Student: The target is a PTS EIIA type-2 domain-containing protein from unclassified Spartobacteria: MISIRQILQPGHINLSLSSTEIPSAVNEILASLSGDTRILQWDGLKKSVLERNASAIDADGCAIVIAHGRTDAVGSLVMAVGRSTEGFPSDTTKENVRFVFVAGIPSALNSEYLRVVGTIARLCSNKDLVQKLLSTPRQDTFIDILCSGESVLS

The starting design is a 67-residue minibinder: MLSEEEKKEAKEFLETEEGKKLYKEFKEKVGEPDIDDELVYGIIYLGLANGEKITAKELWKIYMLAR

The predicted pose of the binder on its target:
């Protein structure tokens, strides 16, 4: 079973996204993955992620986005995340976007990706955890907070 | 990918009165006619395997983020 701690490292965390639109944020975050050895075909991952419409939903006090590509251009789950310091508006949410996740998902690990998405969705329903994610100055603490929402049953 | 047995468990839950109510509320939240039922089965099975009750709001959030 794959956990968030196994797929994220501090280099995958951008705590101060420059972008003010979802497509540019996705591209900015993709750059943090460019050297990851789990990526077998960089152009394949980028194409797969960028071909899809990113998903955005409201969370407690902010909106979050996940952009993903289901592709065997990655040998394992890869993920990166960015936080927007000021937030930016989205056409499909009431709140400003504050978190953007980008993931590459090999075909064999789709069920594990659903576990990760479930954890993210649960965190977003917990206002205290959202506030901790918004305020932490450290990438490793950001990862610890994300991991604190994982189901103990899995 | 879910096995056929895992998928069957999710389908059986969705045929219960609780599951029918959950799915109806979920569809209303999505607001689109084309539902990726395989994704729904995966999310339902995830909740069942963890012994967790999933709400229509949670199903919708995971569906919308993962589709």
């Amino acid at each position: 079973m794959i956990s968030i701690r196994q797929i994220l490292q501090p280099g995958h965390i951008n705590l101060s996204l420059s972008s003010t639109e979802i497509p540019s944020a996705v591209n900015e975050i993709l750059a943090s993955l460019s050297g990851d050895t789990r990526i077998l075909q960089w152009d394949g991952l980028k194409k797969s992620v960028l071909e899809r419409n990113a998903s955005a939903i409201d969370a407690d006090g902010c909106a979050i986005v996940i952009a993903h590509g289901r592709t065997d251009a990655v040998g394992s789950l890869v993920m990166a995340v960015g936080r927007s310091t000021e937030g930016f508006p989205s056409d499909t949410t009431k709140e400003n976007v504050r978190f953007v996740f980008v993931a590459g998902i090999p075909s064999a690990l789709n069920s594990e990706y659903l576990r990760v998405v479930g954890t993210i969705a649960r965190l977003c329903s917990n206002k205290d955890l959202v506030q901790k994610l918004l305020s932490t100055p450290r990438q490793d603490t950001f990862i610890d907070i994300l991991c604190s929402g994982e189901s103990v049953l899995s | 990918m879910l096995s056929e047995e895992e998928k069957k468990e999710a389908k059986e839950f969705l045929e219960t009165e609780e599951g029918k109510k959950l799915y109806k509320e979920f569809k209303e939240k999505v607001g689109e006619p084309d539902i990726d039922d395989e994704l729904v089965y995966g999310i339902i099975y995830l909740g069942l395997a963890n012994g967790e009750k999933i709400t229509a709001k949670e199903l919708w959030k995971i569906y919308m983020l993962a589709r």

What is the site like?

Tutor: It spans target helices and strands, with hydrophobic I57, I64, I66, L114 and V117 alongside positively charged R115 and R122. The binder's third helix rests on target L114 and R115, its fourth covers the other hydrophobic residues, and the loop between them reaches target R122. All the structures and binding outcomes we discuss are computed predictions, not measurements.

Student: Does binding survive the binder mutations L46→F/E52→D intact?

Tutor: No, it is predicted to weaken. In the third helix, binder L46 lies against target L114 and R115, whereas phenylalanine keeps only R115. In the loop, aspartate preserves the salt bridge to target R122. The ring may fit poorly, but the mutations are not separated. The start remains the running best.

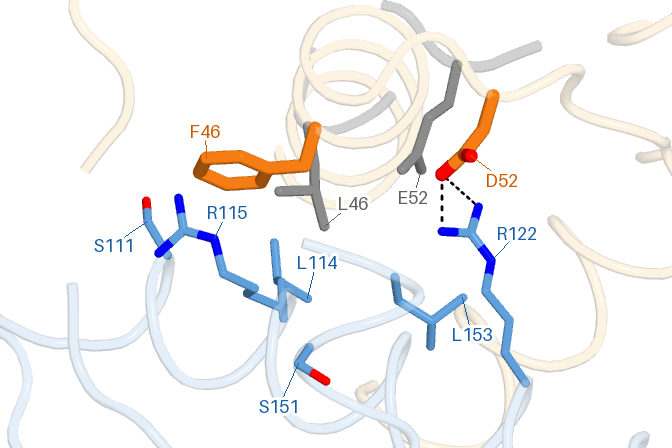
L46→F/E52→D near target L114, R115 and R122, with old side chains gray, new ones orange and target residues blue. Each close-up shows one of several predicted models, with close polar atoms joined by dashes; the discussion ignores those that don't recur across predictions.

Student: Does L46→V/N50→E/E58→I favour or disfavour binding?

Tutor: It strongly favours predicted binding and becomes the running best. The smaller valine keeps target L114 and R115 and adds S111. Binder position 50 moves from target L153 to R115, whose charge suits glutamate. In the fourth helix, isoleucine meets target R122, where glutamate had no lasting contact, and the binder's K53 backbone gains a hydrogen bond to that arginine. Covering arginine's hydrocarbon stem plausibly helps, though no single mutation can take the credit.

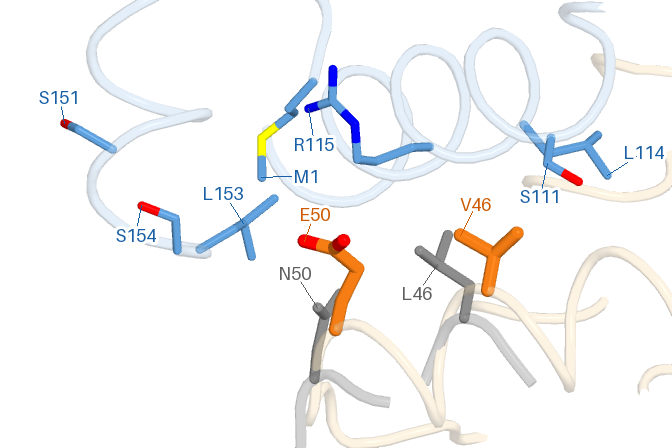
L46→V/N50→E beside target S111, L114, R115 and L153.

Student: Is K53→Y/K61→E an upgrade?

Tutor: No, a large predicted downgrade. In the running best, binder K53 bonds to target R122 through its backbone, while binder K61 leans on target I57 and hydrogen-bonds to S125. The mutant cannot be placed reliably, so there are no new contacts to explain the drop.

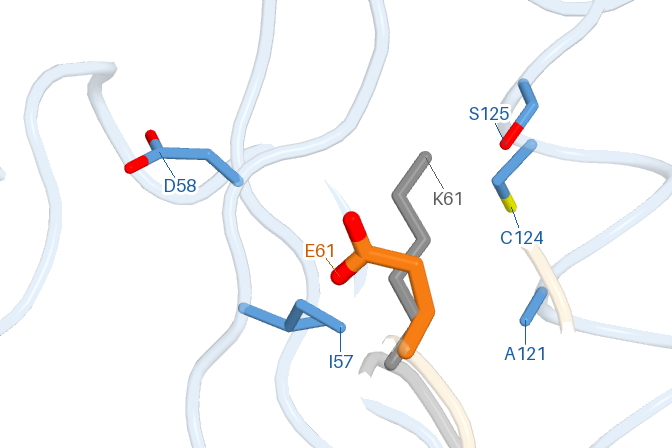
K61→E with target I57, A121 and S125.

Student: Real talk, is G42→D/E50→P bad news for binding?

Tutor: Yes, modelled binding suffers. Aspartate reaches target L114, which glycine only grazes, but proline gives up target R115, and binder V46 loses target S111 and L114. Proline lacks the backbone hydrogen that helices use for bonding, so it may distort the third helix.

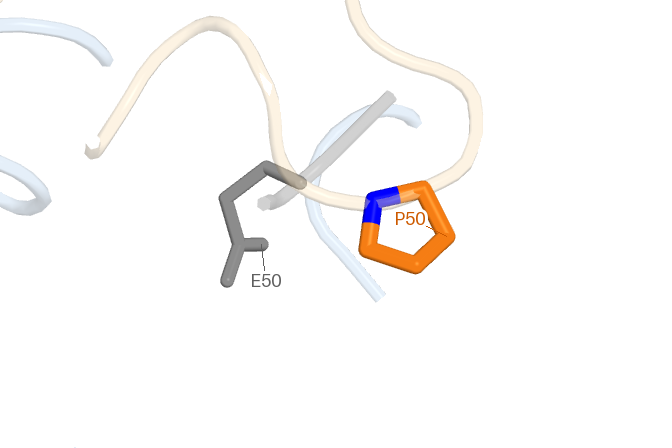
E50→P, with the old binder laid onto the new pose and no target residue near enough to draw.

Student: Is L65→M/R67→K worth synthesizing if my goal is tighter binding?

Tutor: No, it is expected to bind far worse. Binder L65, in the fourth helix, nestles among target I57, I64, I66 and V117. Methionine loses target I64 and picks up I120 and A121, while the terminal lysine retains the backbone bond to target R52. Branched leucine may suit this pocket better than a more flexible chain.

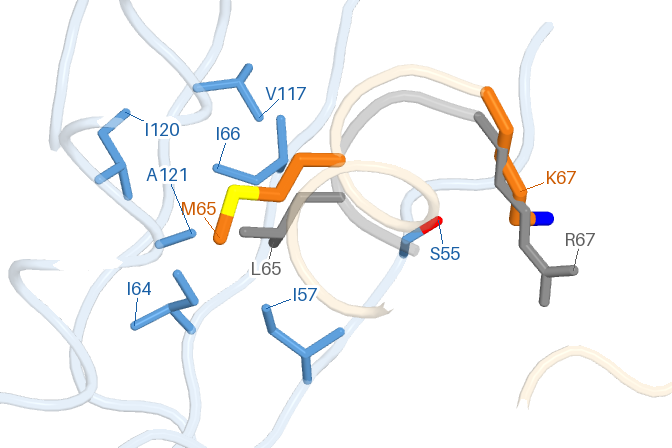
L65→M/R67→K with target I57, I64, I66 and V117.

Student: Does binding come through I58→D/I62→M/R67→S intact?

Tutor: No, it weakens sharply in the prediction. Aspartate drops isoleucine's contact with target R122, and binder E52 and K53 lose their bonds to that arginine, although binder E50 gains a salt bridge to it. Methionine still covers target V117 and G118, and serine keeps the backbone bond to target R52. The rearrangement around target R122 is a possible cause.

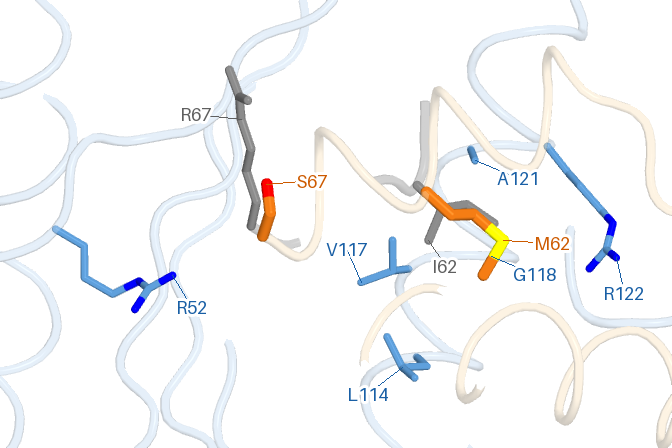
I62→M/R67→S with target R52, V117 and G118.

Student: Comment on whether L2→Y/I43→Y/I62→L favours or disfavours binding.

Tutor: It heavily disfavours computed binding. Binder position 2 still only brushes target S111, while tyrosine 43 makes fuller contact with target L114. At 62, leucine trades target G118 for A121. Binder V46 also loses target S111 and L114, and binder E50 loses target R115, so the bulky ring at 43 may be displacing the third helix.

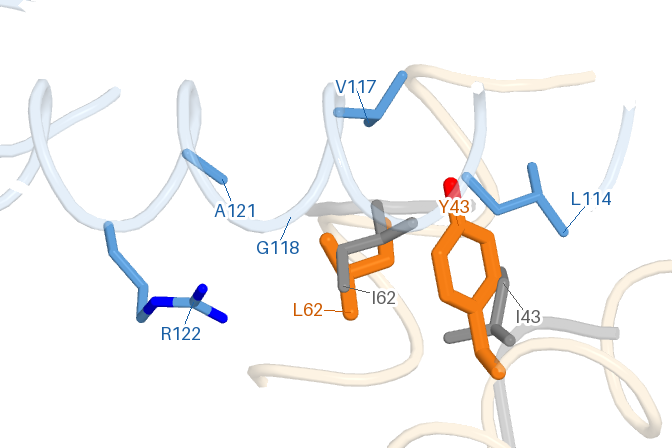
I43→Y/I62→L near target L114, V117, G118 and A121.

Student: Would E52→D/I58→V/K61→Y be an upgrade?

Tutor: No, it is modelled as a steep downgrade. It shortens binder E52 and I58, which both lie against target R122, and puts a ring where lysine meets target I57 and S125. No trustworthy bound arrangement emerges, so the cause stays open.

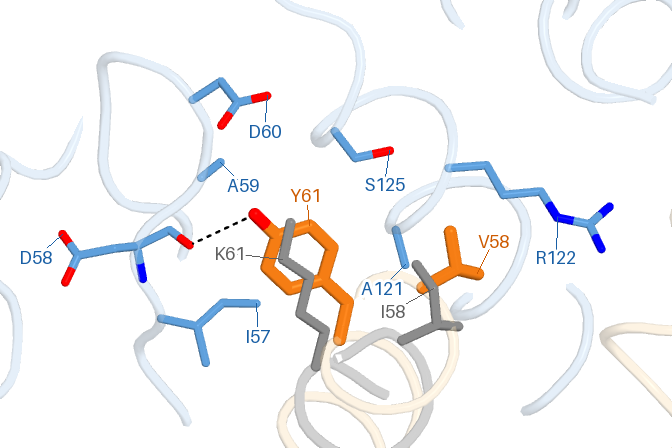
I58→V/K61→Y with target I57, R122 and S125.

Student: Is E52→R/K61→L bad news for binding?

Tutor: No, good news: predicted binding rises, and this becomes the running best. Leucine gives up the hydrogen bond to target S125 but keeps I57 and adds A121, both nonpolar partners. The binder's new R52 loses the salt bridge and puts like charge beside target R122, yet it lies against R122 and L153 and hydrogen-bonds to the target's E150 backbone. Binder K57 also gains a salt bridge to target D60. Together, these gains may outweigh the repulsion.

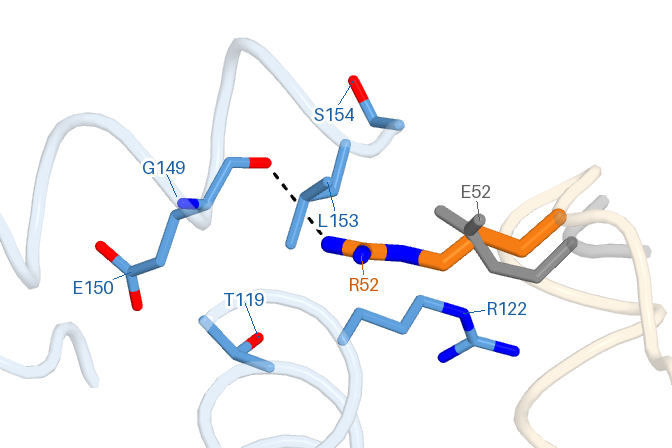
E52→R beside target R122, E150 and L153.

Student: For tighter binding, is G42→R/I58→A worth making?

Tutor: No, its predicted binding is much worse. Arginine reaches target N110, S111 and L114, where glycine offered almost nothing. Alanine, however, loses target R122, as does the binder's K53 backbone. The new contacts may not repay that loss, or arginine may carry its own cost.

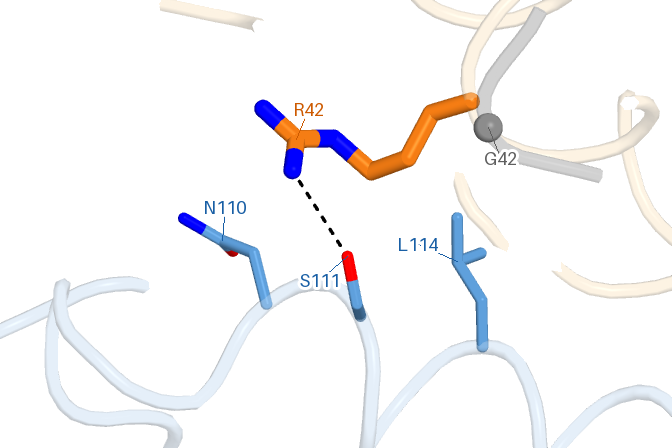
G42→R with target N110, S111 and L114.

Student: Does binding survive I58→R/L65→M intact?

Tutor: No, modelled binding falls a long way. Arginine still touches target R122, but brings like charge, and binder K53 loses its backbone bond there. Methionine keeps all of leucine's partners and adds target I120, A121 and a backbone bond to Y113. Repulsion or flexibility might be responsible, since extra contacts need not mean a better fit.

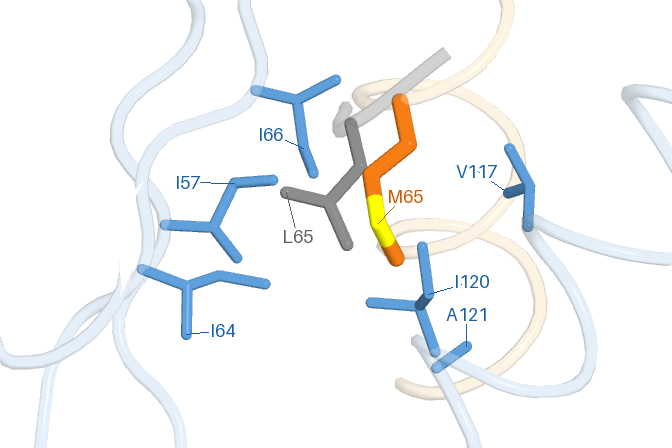
L65→M among target I57, I64, I66, V117, I120 and A121.

Student: Does G42→S/E50→L/L61→K favour binding or disfavour it?

Tutor: It is predicted to disfavour it strongly. In the running best, binder G42 skims target L114, binder E50 meets target R115, and binder L61 covers target I57 and A121. The mutant's placement is too uncertain to interpret. Lysine 61 appears in earlier running bests, so it is hard to blame alone.

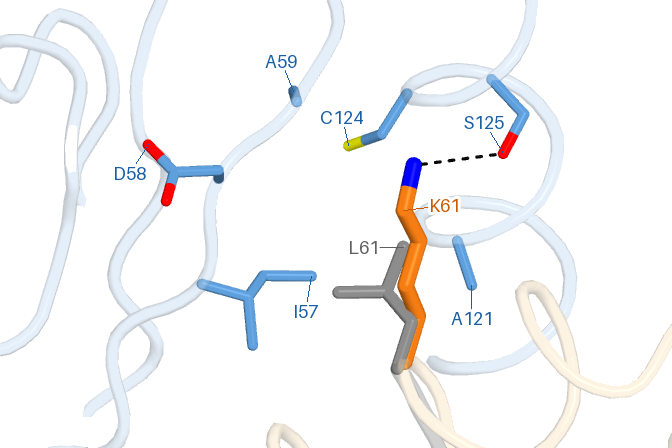
L61→K near target I57, A121 and S125.

Student: Is R52→F/M64→I/R67→Q an upgrade?

Tutor: No, a major downgrade in computed binding. Phenylalanine stays against target R122 but loses L153 and the hydrogen bond to E150, which its ring cannot make. Isoleucine keeps target I57, and glutamine keeps the terminal backbone bonds while adding target R70. Binder E50, K53 and A66 also lose contacts, so the harm may extend beyond the loop.

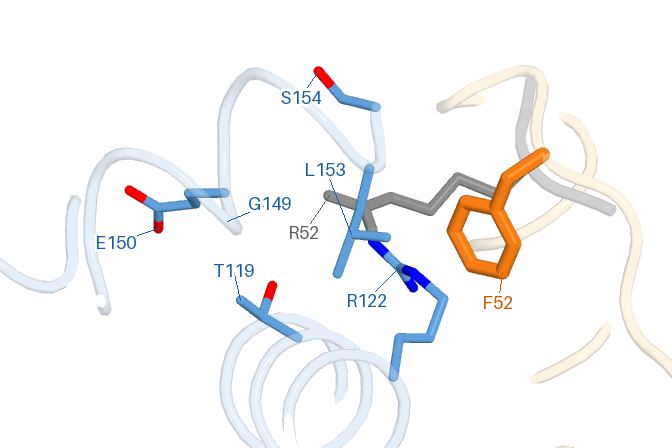
R52→F with target R122, E150 and L153.

Student: Frankly, is I58→Q/L61→F/I62→Y bad news?

Tutor: Yes, predicted binding suffers badly. Phenylalanine extends to target A59, I64 and C124, and tyrosine adds target L114. But glutamine lets go of target R122, and binder R52 and K53 lose their hydrogen bonds to the target. The rings may crowd the fourth helix's face, though losing binder I58 could matter as much.

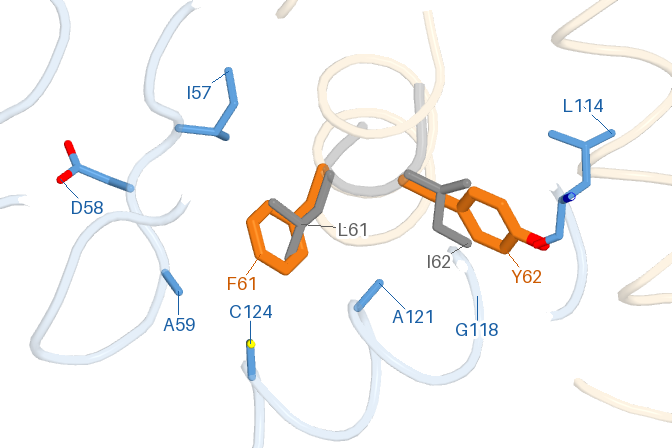
L61→F/I62→Y with target I57, A59, L114, G118 and C124.

Student: Is M1→S/L2→I/G47→E worth synthesizing for tighter binding?

Tutor: Yes, likely worth it: predicted binding improves, making this the running best. Binder positions 1 and 2 hardly touch the target before or after. In the third helix, glutamate 47 forms a salt bridge with target R122, where glycine had no stable contact. Binder R52 shifts its hydrogen bonding from target E150 to T119 and the R115 backbone. The salt bridge is the likeliest explanation, although it is not isolated.

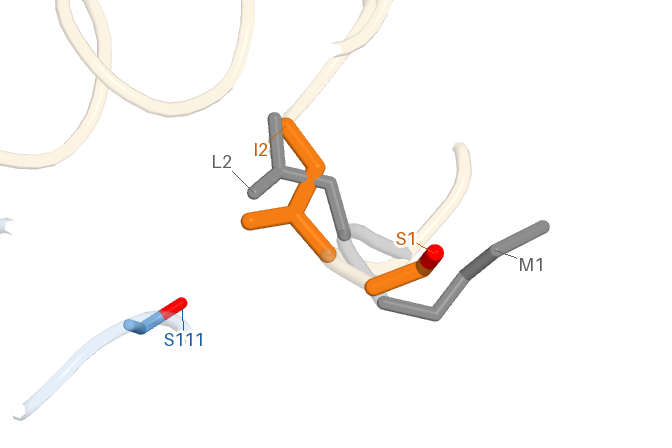
M1→S/L2→I near target S111.

Student: Does binding hold up under I43→Y/E47→G/E50→D?

Tutor: No, it is expected to weaken greatly. Tyrosine keeps target L114, but glycine removes the salt bridge to target R122. Aspartate leaves target R115 to pair with R122 and touch S151, while binder R52 loses its bonds to target R115 and T119. The replacement bridge may be a poor substitute, and tyrosine may add crowding.

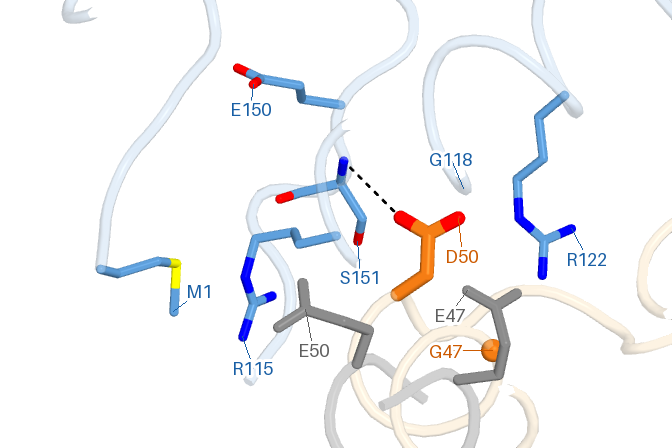
E47→G/E50→D with target R115, R122 and S151.

Student: Which design comes out best overall?

Tutor: The one carrying M1→S/L2→I/L46→V/G47→E/N50→E/E52→R/E58→I/K61→L. It is predicted to bind far better than the start, with a confidently modelled interface: SISEEEKKEAKEFLETEEGKKLYKEFKEKVGEPDIDDELVYGIIYVELAEGRKITAKILWLIYMLAR

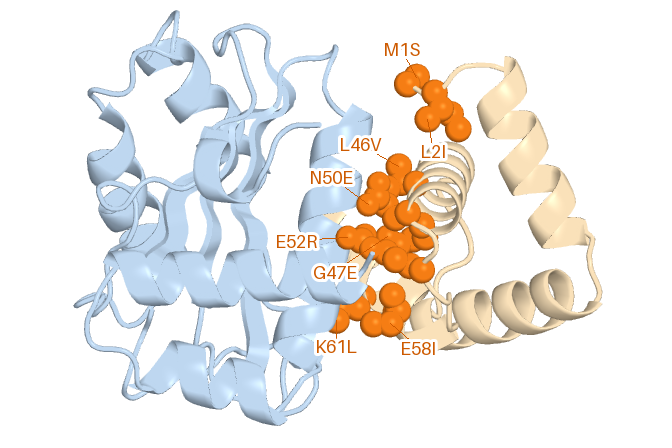
The whole final complex, with the target pale blue, the binder pale orange and side chains that differ from the start as orange spheres.

Student: So what does this target want from a binder?

Tutor: The predictions favour an aliphatic face on the fourth helix: binder L61 on target I57 and A121, binder I62 on target V117 and G118, and binder L65 among target I57, I64, I66 and V117. Binder W60 and M64 help cover target I57, while the binder's last two residues bond through their backbone to target R52, H68 and R70. On the third helix, binder L39, I43 and a compact V46 cover target L114.

Around target R122, they favour a mixed set of binder partners: I58 for packing, E47 for opposite charge, the K53 backbone for hydrogen bonding, and R52 bonding to the neighbouring target helix. Binder E50 sits by target R115, and binder K57 pairs with target D60.

They disfavour mutants with aromatic rings at binder positions 43, 46, 61 or 62, methionine at 65, proline at 50, or replacements for G42 or I58. Every such mutation comes with others, so treat these as patterns in the predictions rather than separate rules.